Editing a minibinder against a RelE/ParE family toxin

The target is a bacterial RelE/ParE family toxin of a type II toxin-antitoxin system.

Target sequence: MPYEIILAPEAVEDLRGLRADVRQKVREAIETFLKYEPTKVSKSRIKRLRGMSRPQYRLRVDEIRVFYDVTDETVEILAIVPKLEAETWLAQEGEPDEGSSPSGNSERSI

Starting binder sequence: MRLSRRELFRRVMRYLRRREPEAYRRLRRIIRKERRRRRGRPFGVLLPIDGEPVFLFFYVDENDGDEPLVPALEDFLRRVLR

In silico complex, binder last:
């Protein structure tokens, strides 16, 4: 069953700031990988961000990182940032889990 | 573009209702939900139209009629505006 793909306000602005060819690659990757199996973790594409309540996942598209949450049948794209800015974005905008990761609590920085 | 954003929205929705009725129904539900949730802030939706992914951007007051659209949407708009 396909997920609805929604862009949060910051992601709208992120997309508008991309070059057209990069935006097309991001658009195609979101459609290809997030429409049906947005939670299917893979070595090269989708990563679950452990210890984070927001964002839950990251999709890799060349030098771009797409951060998103999955709720019900909806994928909410939170940000679309260059690889080099991804850790900074997570540190500034990420929301860690409420003291609950069994694998440790140092995920605050990821 | 000489049309108001509101008139453009009406034409886009009419086009989708005729060509992509399932996408049209989904989009109506999404817009209703997201307008309540996002009041005062824009949001976007990705829809596959004729096999191409198309972003549609929605701005609160709709009087912001010169907002850029993604390239696939611009081509789609040329068909809508004929």
């Amino acid at each position: 069953m396909p997920y609805e793909i929604i862009l949060a306000p910051e992601a709208v602005e992120d997309l508008r700031g991309l070059r057209a060819d990069v935006r097309q690659k991001v658009r195609e990757a979101i459609e290809t990988f997030l429409k049906y199996e947005p939670t299917k973790v893979s070595k090269s594409r989708i990563k679950r961000l452990r210890g984070m309540s927001r964002p839950q996942y990251r999709l890799r598209v060349d030098e771009i990182r797409v951060f998103y949450d999955v709720t019900d049948e909806t994928v909410e794209i939170l940000a679309i940032v260059p690889k080099l800015e991804a850790e900074t974005w997570l540190a500034q905008e990420g929301e860690p889990d409420e003291g609950s990761s069994p694998s440790g609590n140092s995920e605050r920085s990821i | 573009m000489r049309l108001s954003r509101r008139e453009l929205f009406r034409r886009v929705m009419r086009y989708l209702r005729r060509r992509e009725p399932e996408a049209y129904r989904r989009l109506r539900r999404i817009i209703r939900k997201e307008r309540r949730r996002r009041r005062g802030r824009p949001f976007g939706v990705l829809l596959p139209i004729d096999g191409e992914p198309v972003f549609l951007f929605f701005y609160v007051d709709e009087n912001d009629g010169d907002e850029p659209l993604v390239p696939a949407l611009e081509d789609f708009l040329r068909r809508v505006l004929r």

All structures and outcomes are computed, with each edit judged by how the predicted complex scores and nothing measured in a laboratory.

1. The first candidate carries binder edits G44→K, F55→V and F57→L. G44 hydrogen-bonds backbone to backbone with target L7, while the phenylalanines cover target L7, V12, L15 and R27. It ranks far worse than the start, which remains the running best. No reliable complex emerges; lysine may crowd the paired strands while the smaller side chains leave hydrophobic surface uncovered.

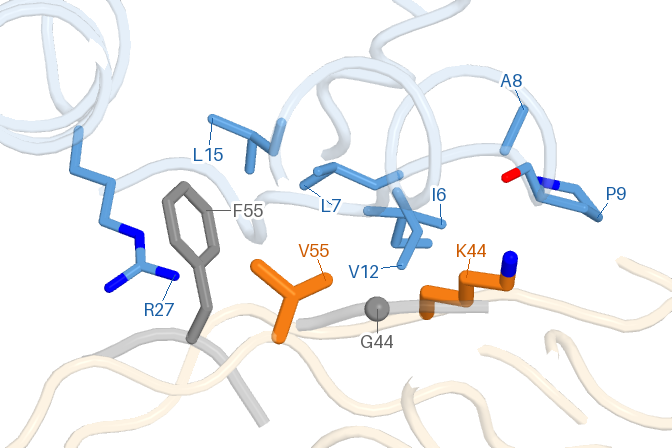
G44→K and F55→V, with old side chains gray, new ones orange, and target residues, including L7, V12, L15 and R27, blue. Here and below, any dashes link polar atoms that lie close in one sampled model; the text follows the consensus of the predictions, so the two can differ.

2. E34→N and Y59→F alter residues that graze target I6 and R16, respectively. The candidate is inferior by the score and is dropped. Its placement is uncertain, and such faint contacts do not explain the loss.

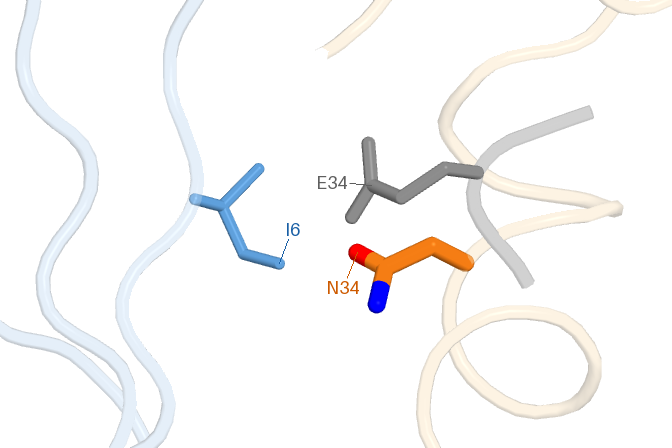
E34→N beside target I6.

3. R29→G removes a side chain brushing target E4, and F57→W enlarges the ring lying on target L7, V12 and L15. This pair ranks worse than the running best. No dependable binding mode is predicted, perhaps because glycine loosens the second helix or tryptophan overfills the patch.

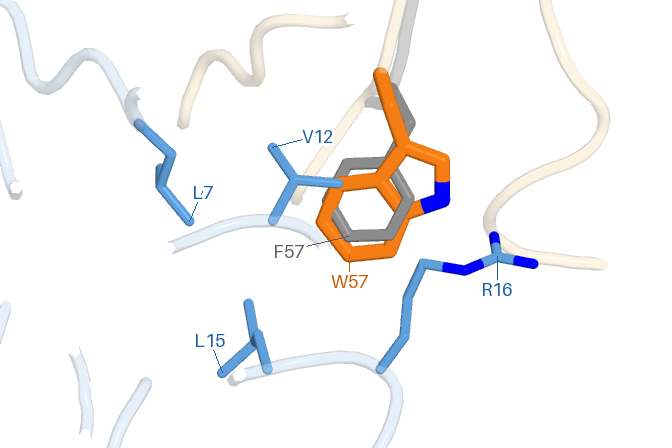
F57→W with target L7, V12, L15 and R16.

4. R17→K changes a first-helix residue without lasting target contact, and E67→D shortens the salt-bridge partner of target R16. The ranking is essentially unchanged, and neither edit is kept. D67 makes the same bridge, suggesting that either acid serves.

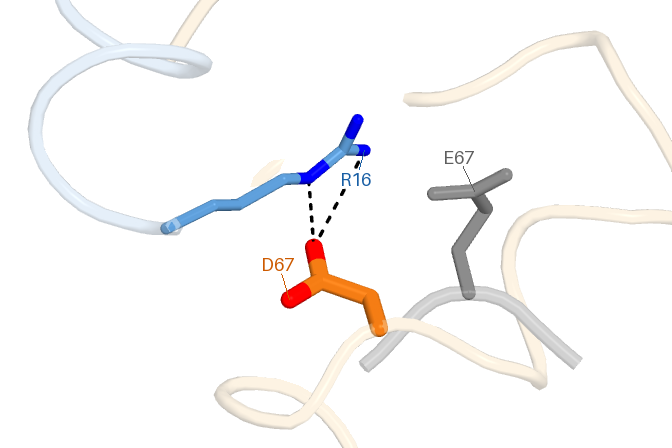
E67→D beside target R16.

5. P42→T replaces a first-strand proline resting on target P9, and L73→D changes a loop residue with no steady partner. The candidate ranks better and becomes the running best. T42 lies against target V12, binder L46 gains contact with target R27, and binder R37 no longer sits near the like-charged target R54. Threonine may suit a strand better than proline, although D73, still without a partner, could also contribute.

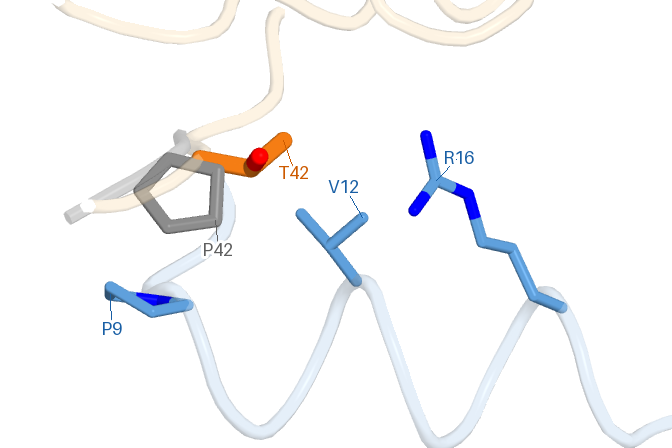
P42→T with target P9, V12 and R16.

6. F43→L, L46→M and F55→L come together. F43 skims target I6, L7 and V12; L46 contacts target I5, R27 and E31; F55 covers target L7, L15 and R27. By the score, the result is far inferior to the running best. L43 meets target I6, but M46 loses target E31, L55 hardly reaches the surface, and binder F57 leaves target L15. Thinner hydrophobic packing is a likely cause.

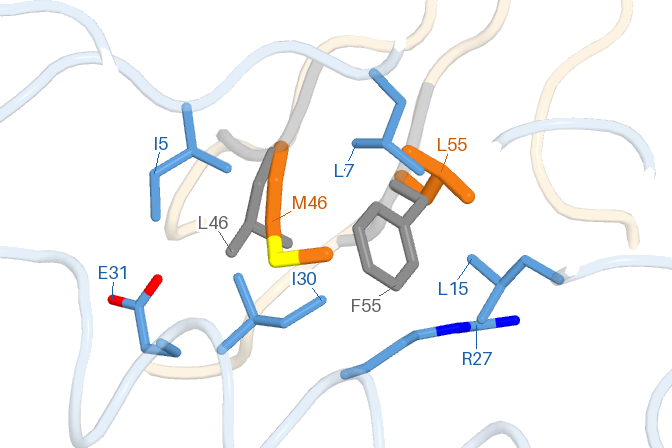
L46→M and F55→L near target I5, L7, L15 and R27.

7. F43→M and L46→A revisit the lightly engaged phenylalanine and the leucine spanning target I5, R27 and E31. They rank far worse. M43 contacts target I6, while A46 keeps its backbone bond and packing with target I5 alone, and binder R38 leaves target A8 and P9. Strand pairing probably needs side-chain support, though neither edit is isolated.

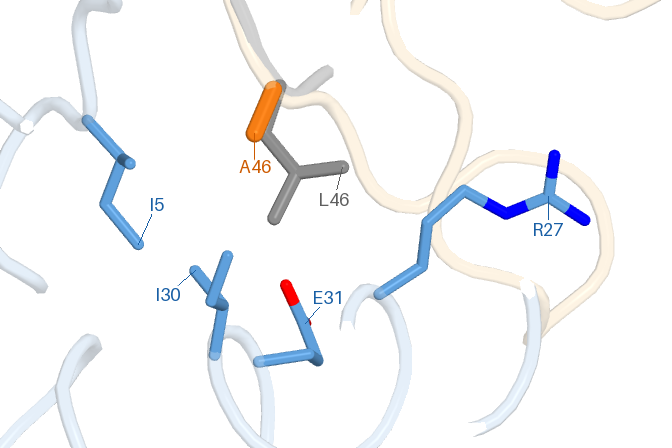
L46→A with target I5, R27, I30 and E31.

8. K33→R, V45→I and P53→D alter two marginal contacts and a proline that touches target E31 and hydrogen-bonds through its backbone to target R27. The candidate ranks worse and is set aside. R33 forms a salt bridge with target E4, and I45 meets target I6. D53 pairs with target K35 but lies close to target E31, where repulsion may outweigh these gains.

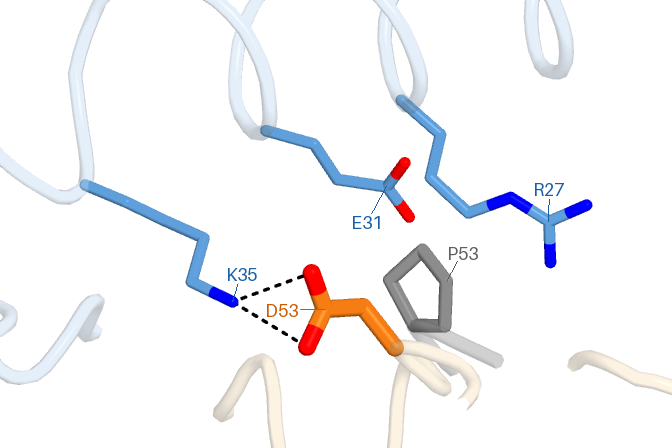
P53→D with target R27, E31 and K35.

9. K33→N changes a residue grazing target E4 and T74, and G44→F replaces the glycine paired with target L7. This combination is far inferior by the score. The binder cannot be placed reliably, plausibly because a ring at position 44 obstructs backbone pairing.

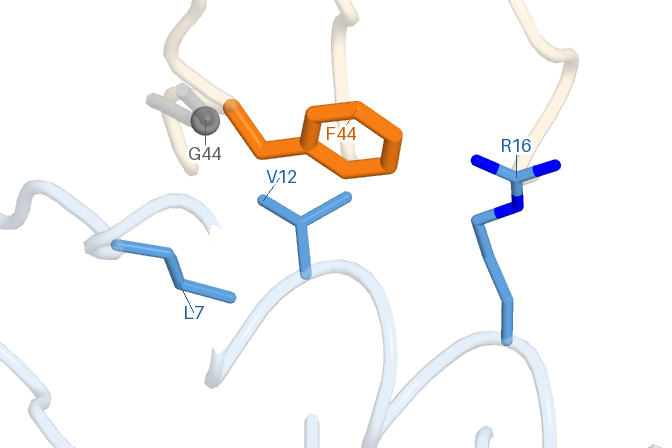
G44→F with target L7, V12 and R16.

10. R37→H replaces the salt-bridge partner of target E76, and T42→M lengthens the side chain on target V12. Against the running best, they rank worse. M42 still touches target V12, but H37 has no steady contact and binder L46 loses target R27. Either the missing bridge or the loss of strand-favoring threonine could be responsible.

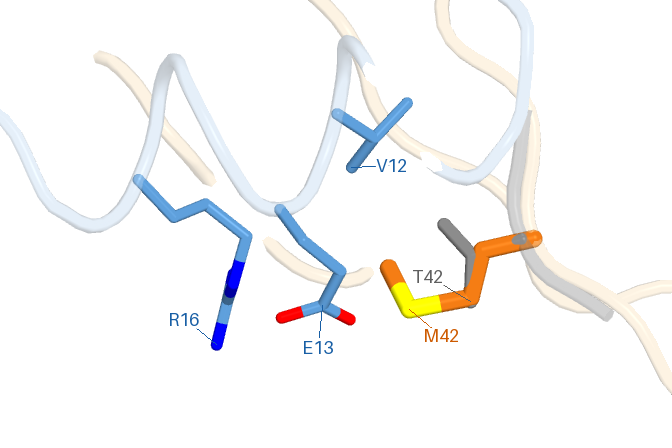
T42→M with target V12, E13 and R16.

11. G44→H, V45→N and F55→M alter the glycine bonded to target L7, its lightly engaged neighbor, and the ring on target L7, L15 and R27. The candidate ranks far worse. No trustworthy arrangement is predicted, again consistent with crowding at position 44, although the other edits may contribute.

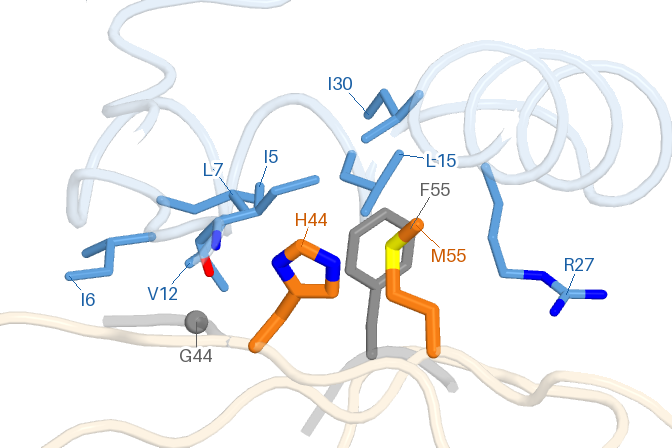
F55→M and G44→H near target L7, V12, L15 and R27.

12. G44→N and L46→N change the residues paired with target L7 and I5, while F55→W enlarges the ring on target L7, L15 and R27. The score places this candidate far below the running best. Its docking is uncertain; polar asparagines probably suit this hydrophobic surface poorly, and tryptophan may not fit.

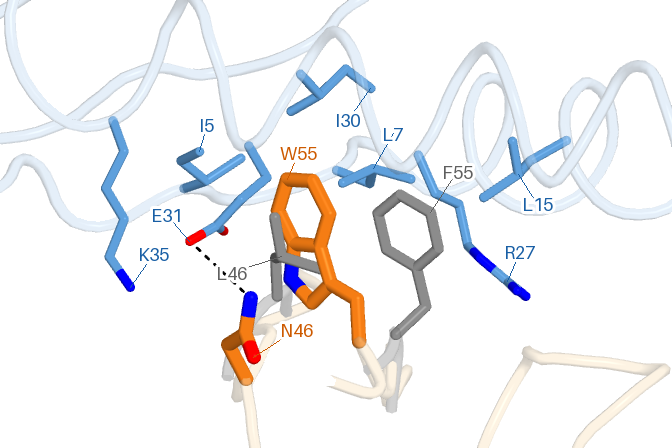
F55→W and L46→N near target I5, L7, L15 and R27.

13. T42→L and F43→W enlarge the residue on target V12 and its neighbor, which skims target I6, L7 and V12. The pair is inferior by the score. Both positions keep their contacts, though binder R29 loses a salt bridge to target E4. Local packing offers little explanation, but leucine, like methionine, lacks threonine's strand-favoring branch near the backbone.

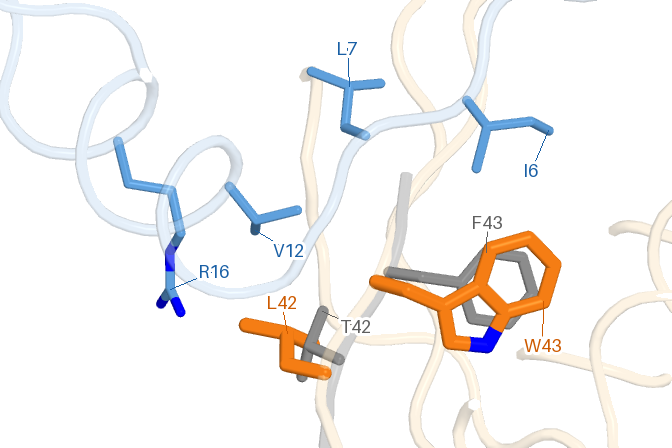
T42→L and F43→W with target I6, L7, V12 and R16.

14. R38→F replaces a second-helix arginine that lies on target A8 and P9 and bridges to target E76; V54→T changes a strand residue without steady contact. The candidate is superior by the score, and both edits are carried forward. F38 retains the packing without the bridge, while binder T42 eases off target V12. A ring may suit the nonpolar alanine and proline better, though an indirect effect of T54 remains possible.

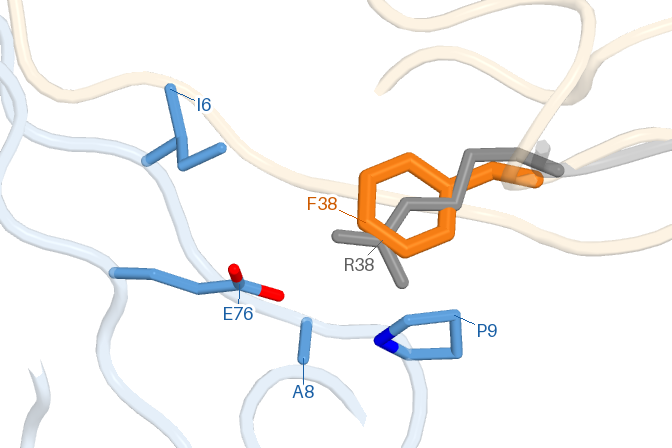
R38→F with target I6, A8, P9 and E76.

15. K33→R, E67→F and P68→S change a lysine grazing target T74 and two third-strand residues currently without stable partners. Together they rank better, giving a new running best. R33 bridges to target E4 and binder F57 gains target R16, while F67 and S68 stay unengaged. Arginine's longer reach plausibly helps, which would point to its companion edits as the trouble in candidate 8.

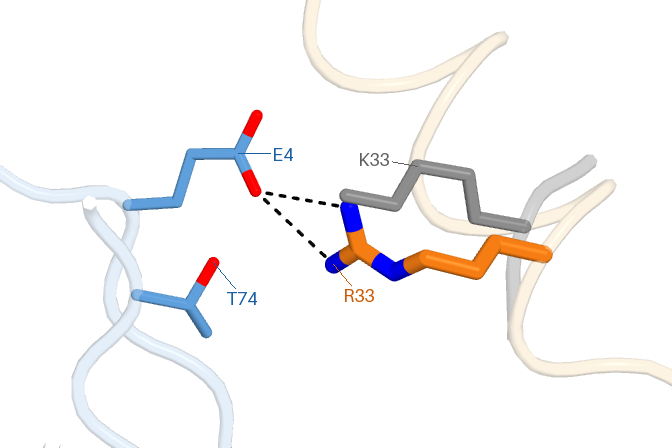
K33→R with target E4 and T74.

16. T42→P, P53→D and P71→L alter a threonine brushing target P9 and V12, the proline on target R27 and E31, and an unengaged loop residue. The result ranks far worse. P42 meets target P9 and L71 meets target R16, while D53 loses target R27 and again sits by target E31 while bridging to target K35. Repulsion and a proline restored to the first strand may both matter.

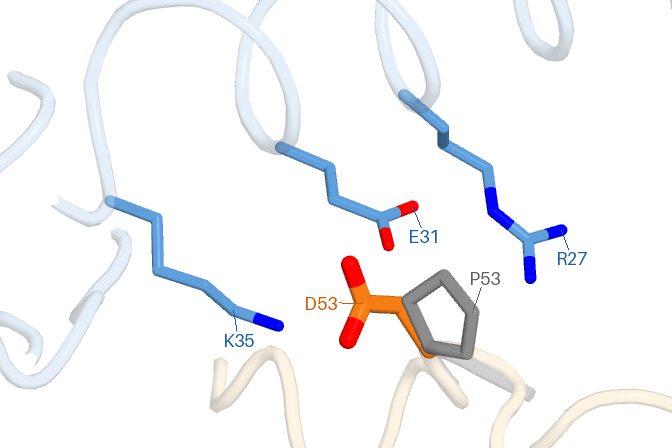
P53→D with target R27, E31 and K35.

17. R26→A trims an arginine that touches target E4 and hydrogen-bonds to the backbone of target P2 and Y3; R37→H replaces the partner of target E76. The candidate ranks about level with the running best, which stays. A26 only grazes target E4 and H37 loses the bridge. These polar contacts therefore seem dispensable here, making T42→M the likelier cause of the decline in candidate 10.

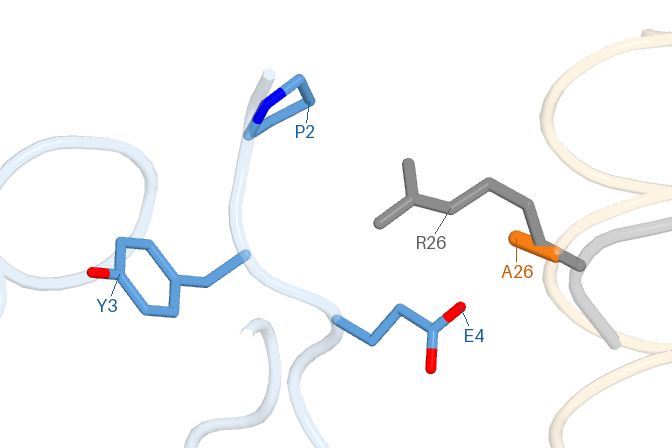
R26→A with target P2, Y3 and E4.

The overall best is candidate 15, which ranks far better than the start and has a confidently predicted interface. It carries P42→T, L73→D, R38→F, V54→T, K33→R, E67→F and P68→S.

Final binder sequence: MRLSRRELFRRVMRYLRRREPEAYRRLRRIIRRERRRFRGRTFGVLLPIDGEPTFLFFYVDENDGDFSLVPADEDFLRRVLR

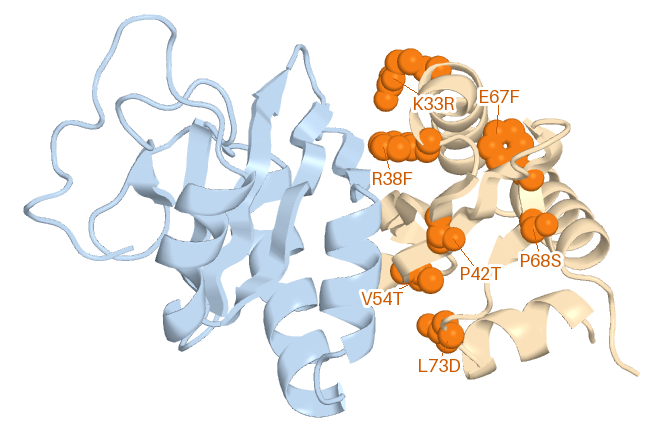
The final complex, with the target pale blue, the binder pale orange, and side chains that differ from the start as orange spheres.

The predictions favor a binder whose first strand pairs with target I5 and L7, with glycine at position 44 and leucine at 46. Alongside, phenylalanines at 55 and 57 cover the hydrophobic surface of target L7, V12 and L15, and proline at 53 meets target R27 and E31. The preferred supporting residues are threonine at 42, a nonpolar ring at 38 against target A8 and P9, and arginine at 33 facing target E4. The binder's arginines at 26 and 37 appear less important.

The predictions disfavor candidates with a larger residue at 44, a small or polar one at 46, resized side chains at 55 or 57, or an acid at 53 beside target E31. Because every candidate combines edits, each of these preferences remains an inference.